# A two-helix minibinder against a MarR-type domain

The target is an HTH MarR-type domain-containing protein from Actinomycetota, and the sequence used here may represent just one of its domains. The binding site runs along an arginine-rich helix, through the loop that follows it, and onto the start of the next helix.

Target sequence: MLTKTPKKDPVASLRSDAGLASALRVSLARLNRRLRRQAAGHSLTPTQLATLAAVERHSGITPGELAELEKVQPPSMTRVIAGLEERELVSRTPHPTDRRQVTVSVTEQGSTLLKEERRRKEAWLTQRLKELTAEERAVLRQAAPILEKLSRI

Starting minibinder, 64 residues: STIEMIEDQIKELKDDIKELIKNIKKAKKSGEKEFQYKAAMYAEYVKEDLVGLADLVELWNKEQ

Folding the sequences together gives this model.
């Protein structure tokens, strides 16, 4: 086995803001991916699911606004919306003030799917928390409002 | 450890590729839309797995 020197101290890396940011970016991305996939009883792609959630959050949103919000090209968003509409999860209606445009809204089936998805995510995460020590759970209780603050800044 | 996370990510990638292949074969055989939907889902999972693996390798390199 080859000896590696010099070698960064992993604890020292976390003491800097840059090191903490790197660790958080990777950890949060991995946890979010795991959480979403555990709730996947619906066979939607991640892009379809994110789009459906965005439609629910943004009443009266247009396909163009969705494309900007989700950072996808307009033709790609058109296909995503069409797939959701085919599955009766969204509907298109004329824009209330500009008849040249349409708005996209969530259907009752789409709303139910999102509620079930959130419920399954919470159930899975609750079980994962039981695998942690009491000390680790205490740290997470303190961290939760801090992560909320970061998401709003 | 980061190495263990990389190993887990590789396993997940392999499983997702296996599921993608399985659903493509079922879609060809039956023509049912459910298998097409699942194939699209697993294809996007494979894409995410590769990004996640790249992220983990980058993190591992910073730890060296």
């Amino acid at each position: 086995m080859l000896t590696k020197t010099p070698k960064k101290d992993p604890v020292a890396s976390l003491r800097s803001d840059a090191g903490l940011a790197s660790a958080l970016r990777v950890s949060l991305a991995r946890l979010n991916r795991r959480l979403r996939r555990q709730a996947a009883g619906h066979s939607l792609t991640p892009t379809q699911l994110a789009t459906l959630a965005a439609v629910e959050r943004h009443s009266g949103i247009t396909p163009g606004e969705l494309a900007e919000l989700e950072k996808v090209q307009p033709p790609s968003m058109t296909r995503v919306i069409a797939g959701l509409e085919e599955r009766e999860l969204v509907s298109r209606t004329p824009h209330p003030t500009d008849r040249r445009q349409v708005t996209v809204s969530v259907t009752e089936q789409g709303s139910t799917l999102l509620k079930e998805e959130r419920r399954r995510k919470e159930a899975w995460l609750t079980q994962r928390l039981k695998e942690l020590t009491a000390e680790e759970r205490a740290v997470l209780r303190q961290a939760a409002p801090i992560l909320e603050k970061l998401s709003r800044i | 450890s980061t190495i263990e996370m990389i190993e887990d990510q590789i396993k997940e990638l392999k499983d997702d590729i296996k599921e993608l292949i399985k659903n493509i074969k079922k879609a060809k055989k039956s023509g049912e839309k459910e298998f097409q939907y699942k194939a699209a889902m697993y294809a996007e999972y494979v894409k995410e797995d590769l990004v996640g693996l790249a992220d983990l390798v980058e993190l591992w390199n910073k730890e060296q």

The structures and binding effects described here are computed predictions that experiments would have to confirm.

In the starting model, the binder's first helix faces target Arg30, Arg33 and Arg37. Its second helix spans the site, from target Glu86 and Arg87, past Ser43 to Thr47, to Arg25 and Val26. Each variant is made from, and compared with, the best design so far, called the reference. Changed residues always belong to the binder, and because they change in groups, their individual effects can only be inferred.

## Helix 2 and the target's arginines

The first variant combines Glu48 to Asp, Leu59 to Ile and Lys62 to Tyr, and ranks lower than the starting design. Glu48 forms salt bridges with target Arg36 and Arg37 and rests against target Arg33 and Pro46. Aspartate, one methylene shorter, loses Arg37 and Pro46, which suggests that reach matters as well as charge. Ile59 still meets target Val26, and Tyr62 adds a hydrogen bond to target Lys8, apparently too little to compensate.

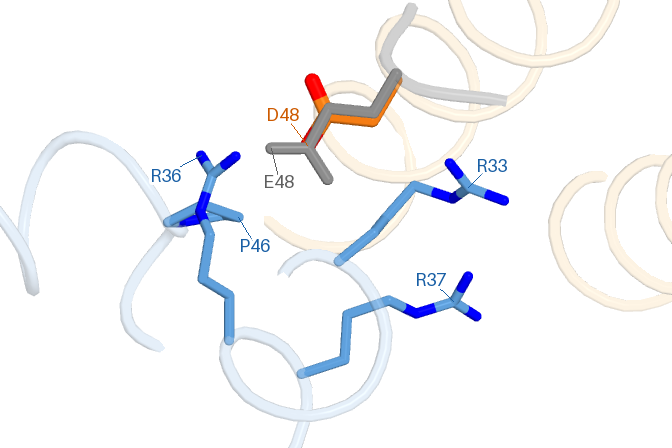
Glu48 to Asp beside target Arg33, Arg36, Arg37 and Pro46, with the old side chain in gray, the new one in orange and target residues in blue. The close-ups each come from a single predicted structure, whose polar contacts are dashed; only those that persist from model to model count as bonds in the text.

Met5 to Leu, Tyr37 to Leu and Tyr45 to Trp together rank lower. Leu5 only grazes target Arg30, and Leu37 gives up the tyrosine's packing on target Arg87. Trp45 lies against target Arg36, Arg37 and Pro46 but lacks the backbone hydrogen bond that linked Tyr45 with Arg37. Glu48 also parts from target Arg37 and Pro46, so the larger ring may disturb its neighbor.

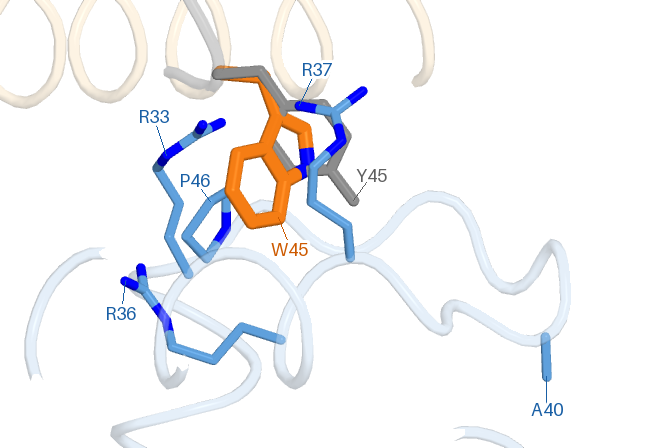
Tyr45 to Trp among target Arg33, Arg36, Arg37, Ala40 and Pro46.

With Ala40 to Asn, Asp49 to Trp and Glu58 to Asp, the design ranks lower. Trp49 trades a salt bridge with target Arg37 for packing on target Arg33, and the shorter Asp58 no longer pairs with target Arg25. Tyr45 and Glu48 lose their polar links to Arg37 too, while position 40 remains marginal. Lost charge pairing is a plausible cause.

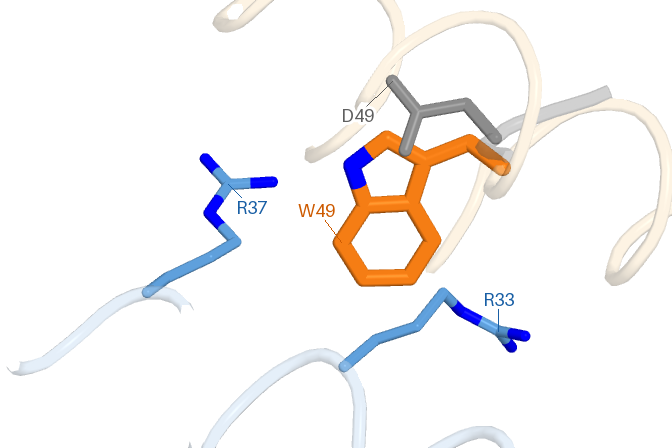
Asp49 to Trp near target Arg33 and Arg37.

A variant carrying Glu12 to Arg, Glu48 to Tyr and Glu58 to Asp ranks lower. Arg12 brings positive charge close to target Arg34 and Arg37, where repulsion is expected. Tyr48 keeps contact with target Pro46 but cannot form salt bridges, and Asp58 again makes no lasting contact. Asp49 separates from target Arg37, although Asp8 finds target Arg30.

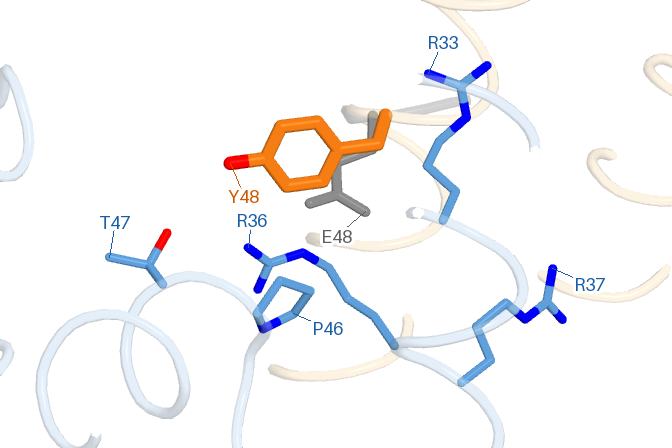
Glu48 to Tyr with target Arg33, Arg36, Arg37, Pro46 and Thr47.

Glu12 to Val, Lys38 to Glu and Asp49 to Glu give a variant that ranks far lower. No reliable binding arrangement is predicted, so only the old contacts can be read. Asp49 pairs with target Arg37, Glu12 lies at the edge of target Arg34 and Arg37, and Lys38 brushes target Ser43. These mostly light contacts do not explain so large a drop.

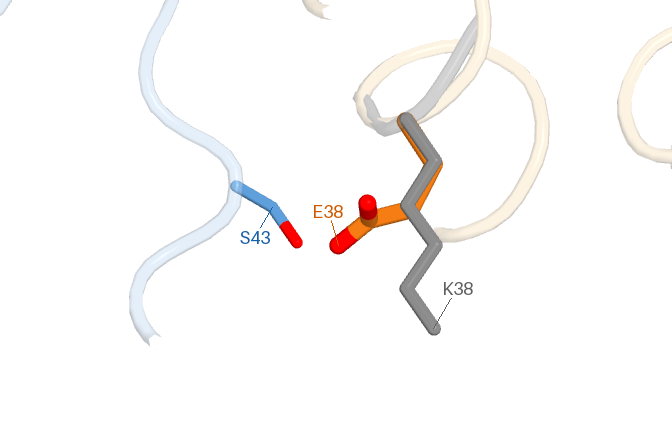
Lys38 to Glu beside target Ser43, with the variant laid onto the earlier design's pose.

## The target loop and its flanks

The combination of Met41 to Ala, Glu58 to Lys and Lys62 to Thr ranks far lower. Methionine lies across target Ser43, Leu44 and Thr45, whereas alanine's methyl group scarcely reaches them. Lys58 forfeits the salt bridge with target Arg25, and Thr62 stays clear of the target. Tyr45 and Glu48 also lose their polar links to target Arg37, so the interface appears to loosen along its length.

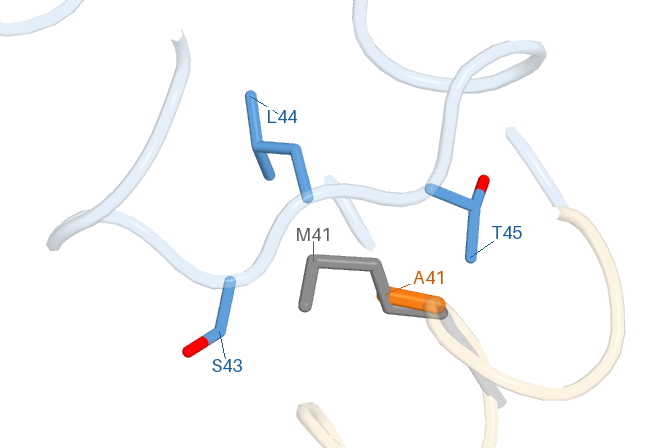
Met41 to Ala against target Ser43, Leu44 and Thr45.

Changing Met41 to Ile, Glu48 to Lys and Trp60 to Val yields a design that ranks far lower. Isoleucine covers the same loop residues as methionine, and position 60 has no stable target contact in either form. The likeliest culprit is Lys48, which removes the salt bridges with target Arg36 and Arg37 and sets a positive charge beside Arg36.

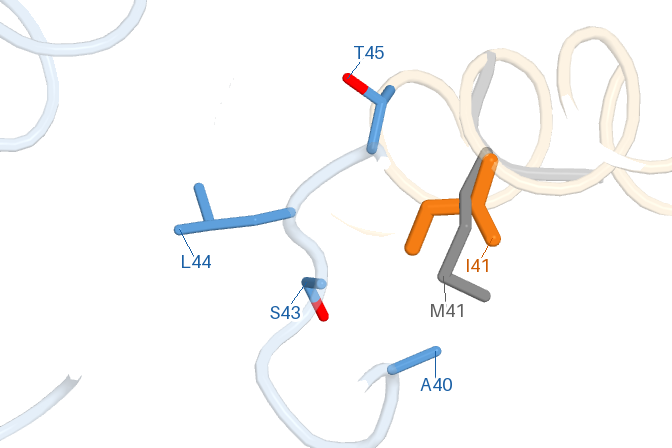
Met41 to Ile near target Ala40, Ser43, Leu44 and Thr45.

The next variant, with Glu12 to Tyr, Tyr45 to Asp and Asp49 to Trp, ranks far lower. Its placement on the target is uncertain. All three original residues lie near target Arg37, and the changes remove both the ring that packs there and the carboxylate at position 49. An acid at position 45 may be a poor substitute for that packing, even among arginines.

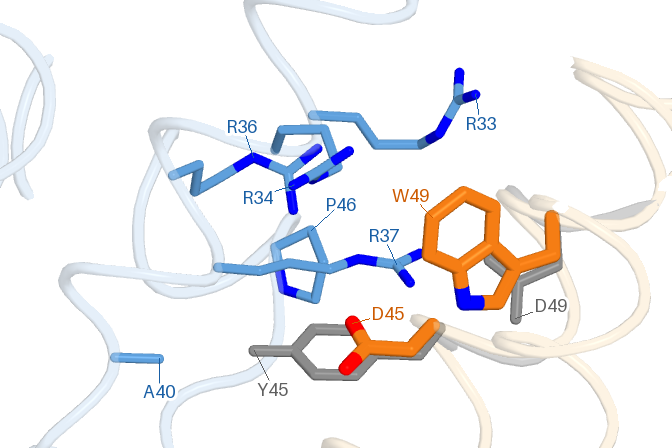
Tyr45 to Asp and Asp49 to Trp, laid onto the earlier design's pose, with target Arg33, Arg34, Arg36, Arg37, Ala40 and Pro46.

## The Arg30 patch and the target loop

Met5 to Gln, Leu56 to Glu and Gln64 to Tyr leave the ranking about level, and the starting design remains the reference. Gln5 keeps its packing on target Arg30 and adds a hydrogen bond. Glu56 exchanges packing on target Val26 and Arg30 for a salt bridge with Arg30, while Tyr64 just skims target Pro6 and Lys7. Polar gains and nonpolar losses may roughly cancel.

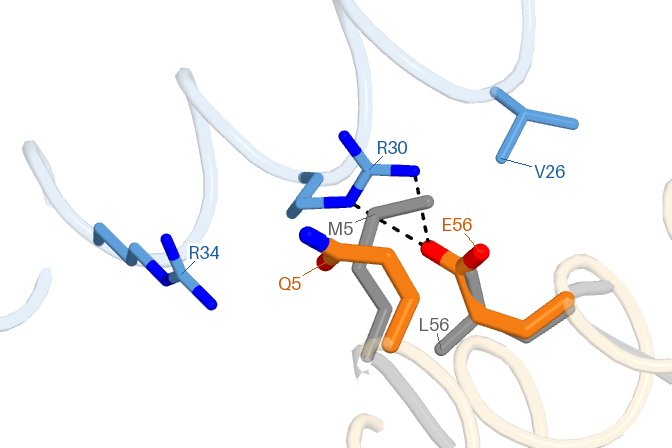
Leu56 to Glu and Met5 to Gln around target Val26, Arg30 and Arg34.

When Gln9 to Trp, Lys38 to Asn and Met41 to Asp are combined, the design ranks far lower. No dependable complex emerges. Tryptophan displaces an amide that hydrogen-bonds to target Arg30 and Arg33, and aspartate puts a short, charged group where methionine covers the target loop. Either could be costly, while Lys38 has little contact to lose.

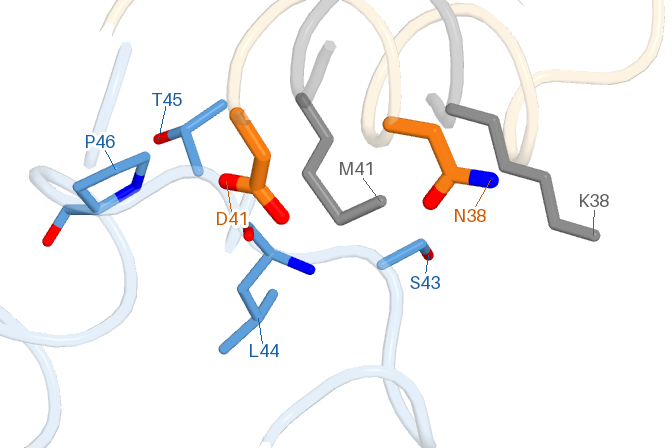
Met41 to Asp and Lys38 to Asn beside target Ser43, Leu44, Thr45 and Pro46.

A design with Glu44 to Tyr, Tyr45 to Phe and Glu63 to Arg ranks far lower. Glu44 hydrogen-bonds to target Thr45 and Thr47, including the Thr47 backbone, as suits a carboxylate at the start of a helix. Tyr44 retains only packing. Phe45, lacking the hydroxyl, loses the backbone hydrogen bond with target Arg37 and its contact with target Pro46. Glu48 lets go of both as well, and Arg63's new contact with target Pro10 seems small recompense.

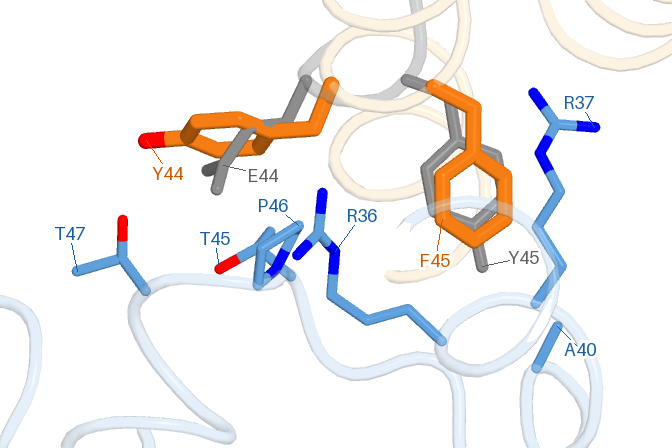
Glu44 to Tyr and Tyr45 to Phe with target Arg36, Arg37, Ala40, Thr45, Pro46 and Thr47.

Gln9 to Glu, Met41 to Gln and Asn61 to Glu produce a variant that ranks higher and becomes the reference. Glu9 turns the hydrogen bonds with target Arg30 and Arg33 into salt bridges, with little difference in shape. Gln41, about as long as methionine, still packs on target Ser43 and Leu44, and now hydrogen-bonds to the backbone of target His42 and Leu44. Lys38 settles against Ser43. Since Glu61 makes no persistent contact, the gain probably comes from position 9, position 41 or both.

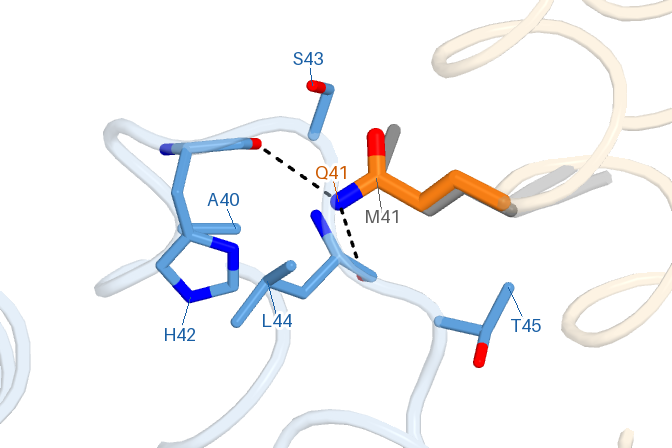
Met41 to Gln alongside target Ala40, His42, Ser43, Leu44 and Thr45.

Adding Asp8 to Glu, Gly52 to Ile and Leu56 to Val gives a design that ranks higher, and these changes are also carried forward. The longer Glu8 reaches target Arg30 to form a salt bridge. Glycine hardly meets the target, whereas Ile52 packs against target Ala29, Arg30 and Arg33, whose long stems offer nonpolar surface. Replacing glycine may also steady the helix. Val56 draws back from target Val26, and Asp49 gains a salt bridge with target Arg33.

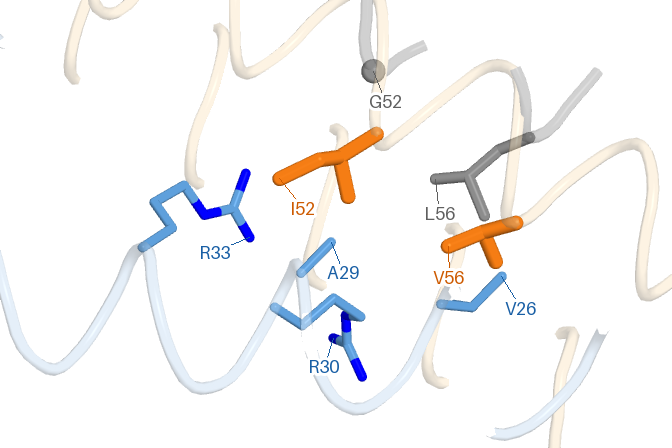
Gly52 to Ile and Leu56 to Val facing target Val26, Ala29, Arg30 and Arg33.

## The middle of helix 2

Against this reference, Ala40 to Glu, Leu50 to Ile and Val57 to Ile rank far lower. The predicted docking becomes unreliable, and the old contacts do not say why: Ala40 only brushes target Thr45, and the other two have no regular contact. Crowding near Thr45 or altered packing within the binder are possibilities.

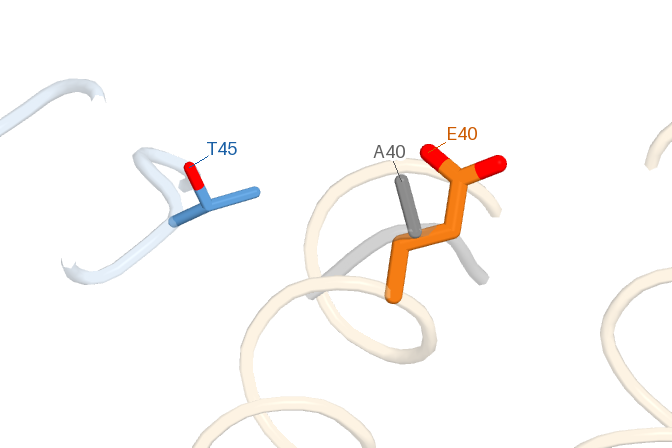
Ala40 to Glu next to target Thr45.

The variant with Tyr37 to Glu, Gln41 to Thr and Tyr45 to Gln ranks far lower. It cannot be placed on the target with confidence. The changes remove the rings that rest on target Arg87, Arg37 and Pro46, and threonine is probably too short to reproduce glutamine's hydrogen bonds to the loop backbone.

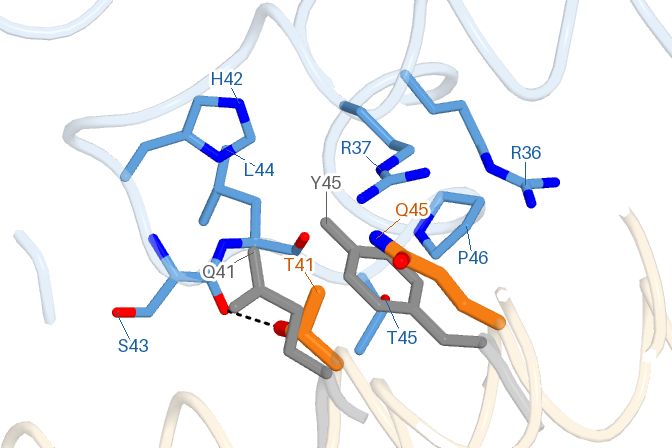
Gln41 to Thr and Tyr45 to Gln with target Arg36, Arg37 and His42 through Pro46.

Lys38 to Ile, Gln41 to Asn and Asp49 to Glu make a design that ranks lower. Ile38 preserves the packing on target Ser43. The shorter amide of Asn41 holds the backbone of target Leu44 but misses His42. Glu49 keeps target Arg33 and loses Arg37, while Glu12 shifts from Arg37 to Arg33 and Glu9 from Arg33 to target Arg34. Side-chain length thus seems to matter even when the functional group is conserved.

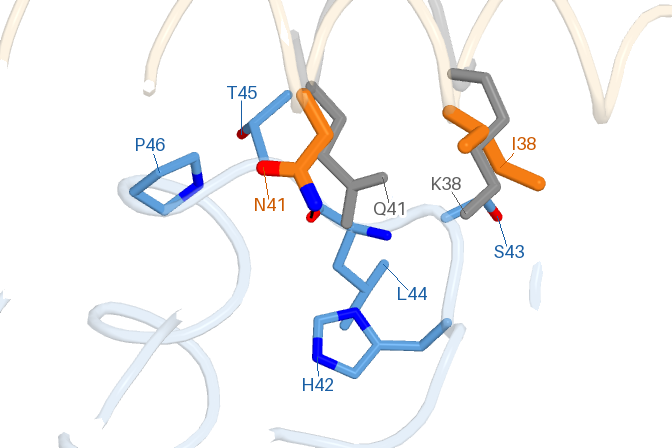
Gln41 to Asn and Lys38 to Ile beside target His42, Ser43, Leu44, Thr45 and Pro46.

With Asp16 to Glu, Gln41 to Leu and Glu44 to Asp, the variant ranks far lower. No trustworthy arrangement is found. Leucine's side chain cannot hydrogen-bond to the target loop, Asp44 may fall short of target Thr45 and Thr47, and lengthening residue 16 may upset its salt bridge with target Arg37.

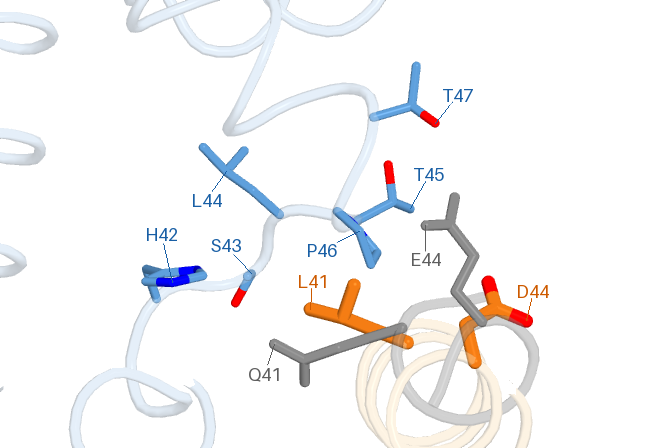
Gln41 to Leu and Glu44 to Asp with target His42 through Thr47.

## The interface as a whole

The best design ranks higher than the start and has a confidently predicted interface. It carries Asp8 to Glu, Gln9 to Glu, Met41 to Gln, Gly52 to Ile, Leu56 to Val and Asn61 to Glu.

Its sequence is: STIEMIEEEIKELKDDIKELIKNIKKAKKSGEKEFQYKAAQYAEYVKEDLVILADVVELWEKEQ

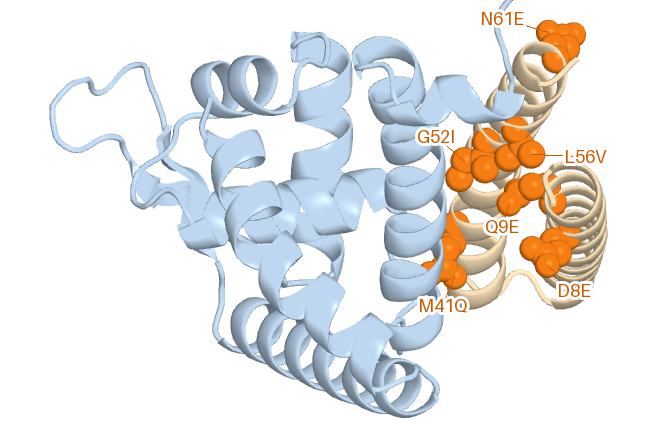
The final complex, with the target in pale blue, the binder in pale orange and side chains that differ from the start as orange spheres.

The predictions favor a binder that meets the target's arginines with acids of the appropriate length. Glu8 and Glu9 serve target Arg30, with Glu9 and Asp49 engaging Arg33. Glu12, Asp16, Glu48 and Asp49 gather around target Arg37, Glu48 also holds Arg36, and Asp55 and Glu58 pair with Arg25.

At the target loop, the models prefer a long amide at binder position 41 and glutamate at 44, both bonding to exposed backbone. Packing comes from tyrosines at 37 and 45, isoleucine at 52 and leucine at 59, while positions 5 and 56 appear more tolerant.

With the caution that no change is tested alone, the predictions argue against positive charge at binder positions 12, 48 and 58, shorter side chains at 41, 44, 48 and 58, larger ones at 49, and replacing Tyr45. Above all, they favor preserving the network around target Arg37, which frays in many of the lower-ranking variants.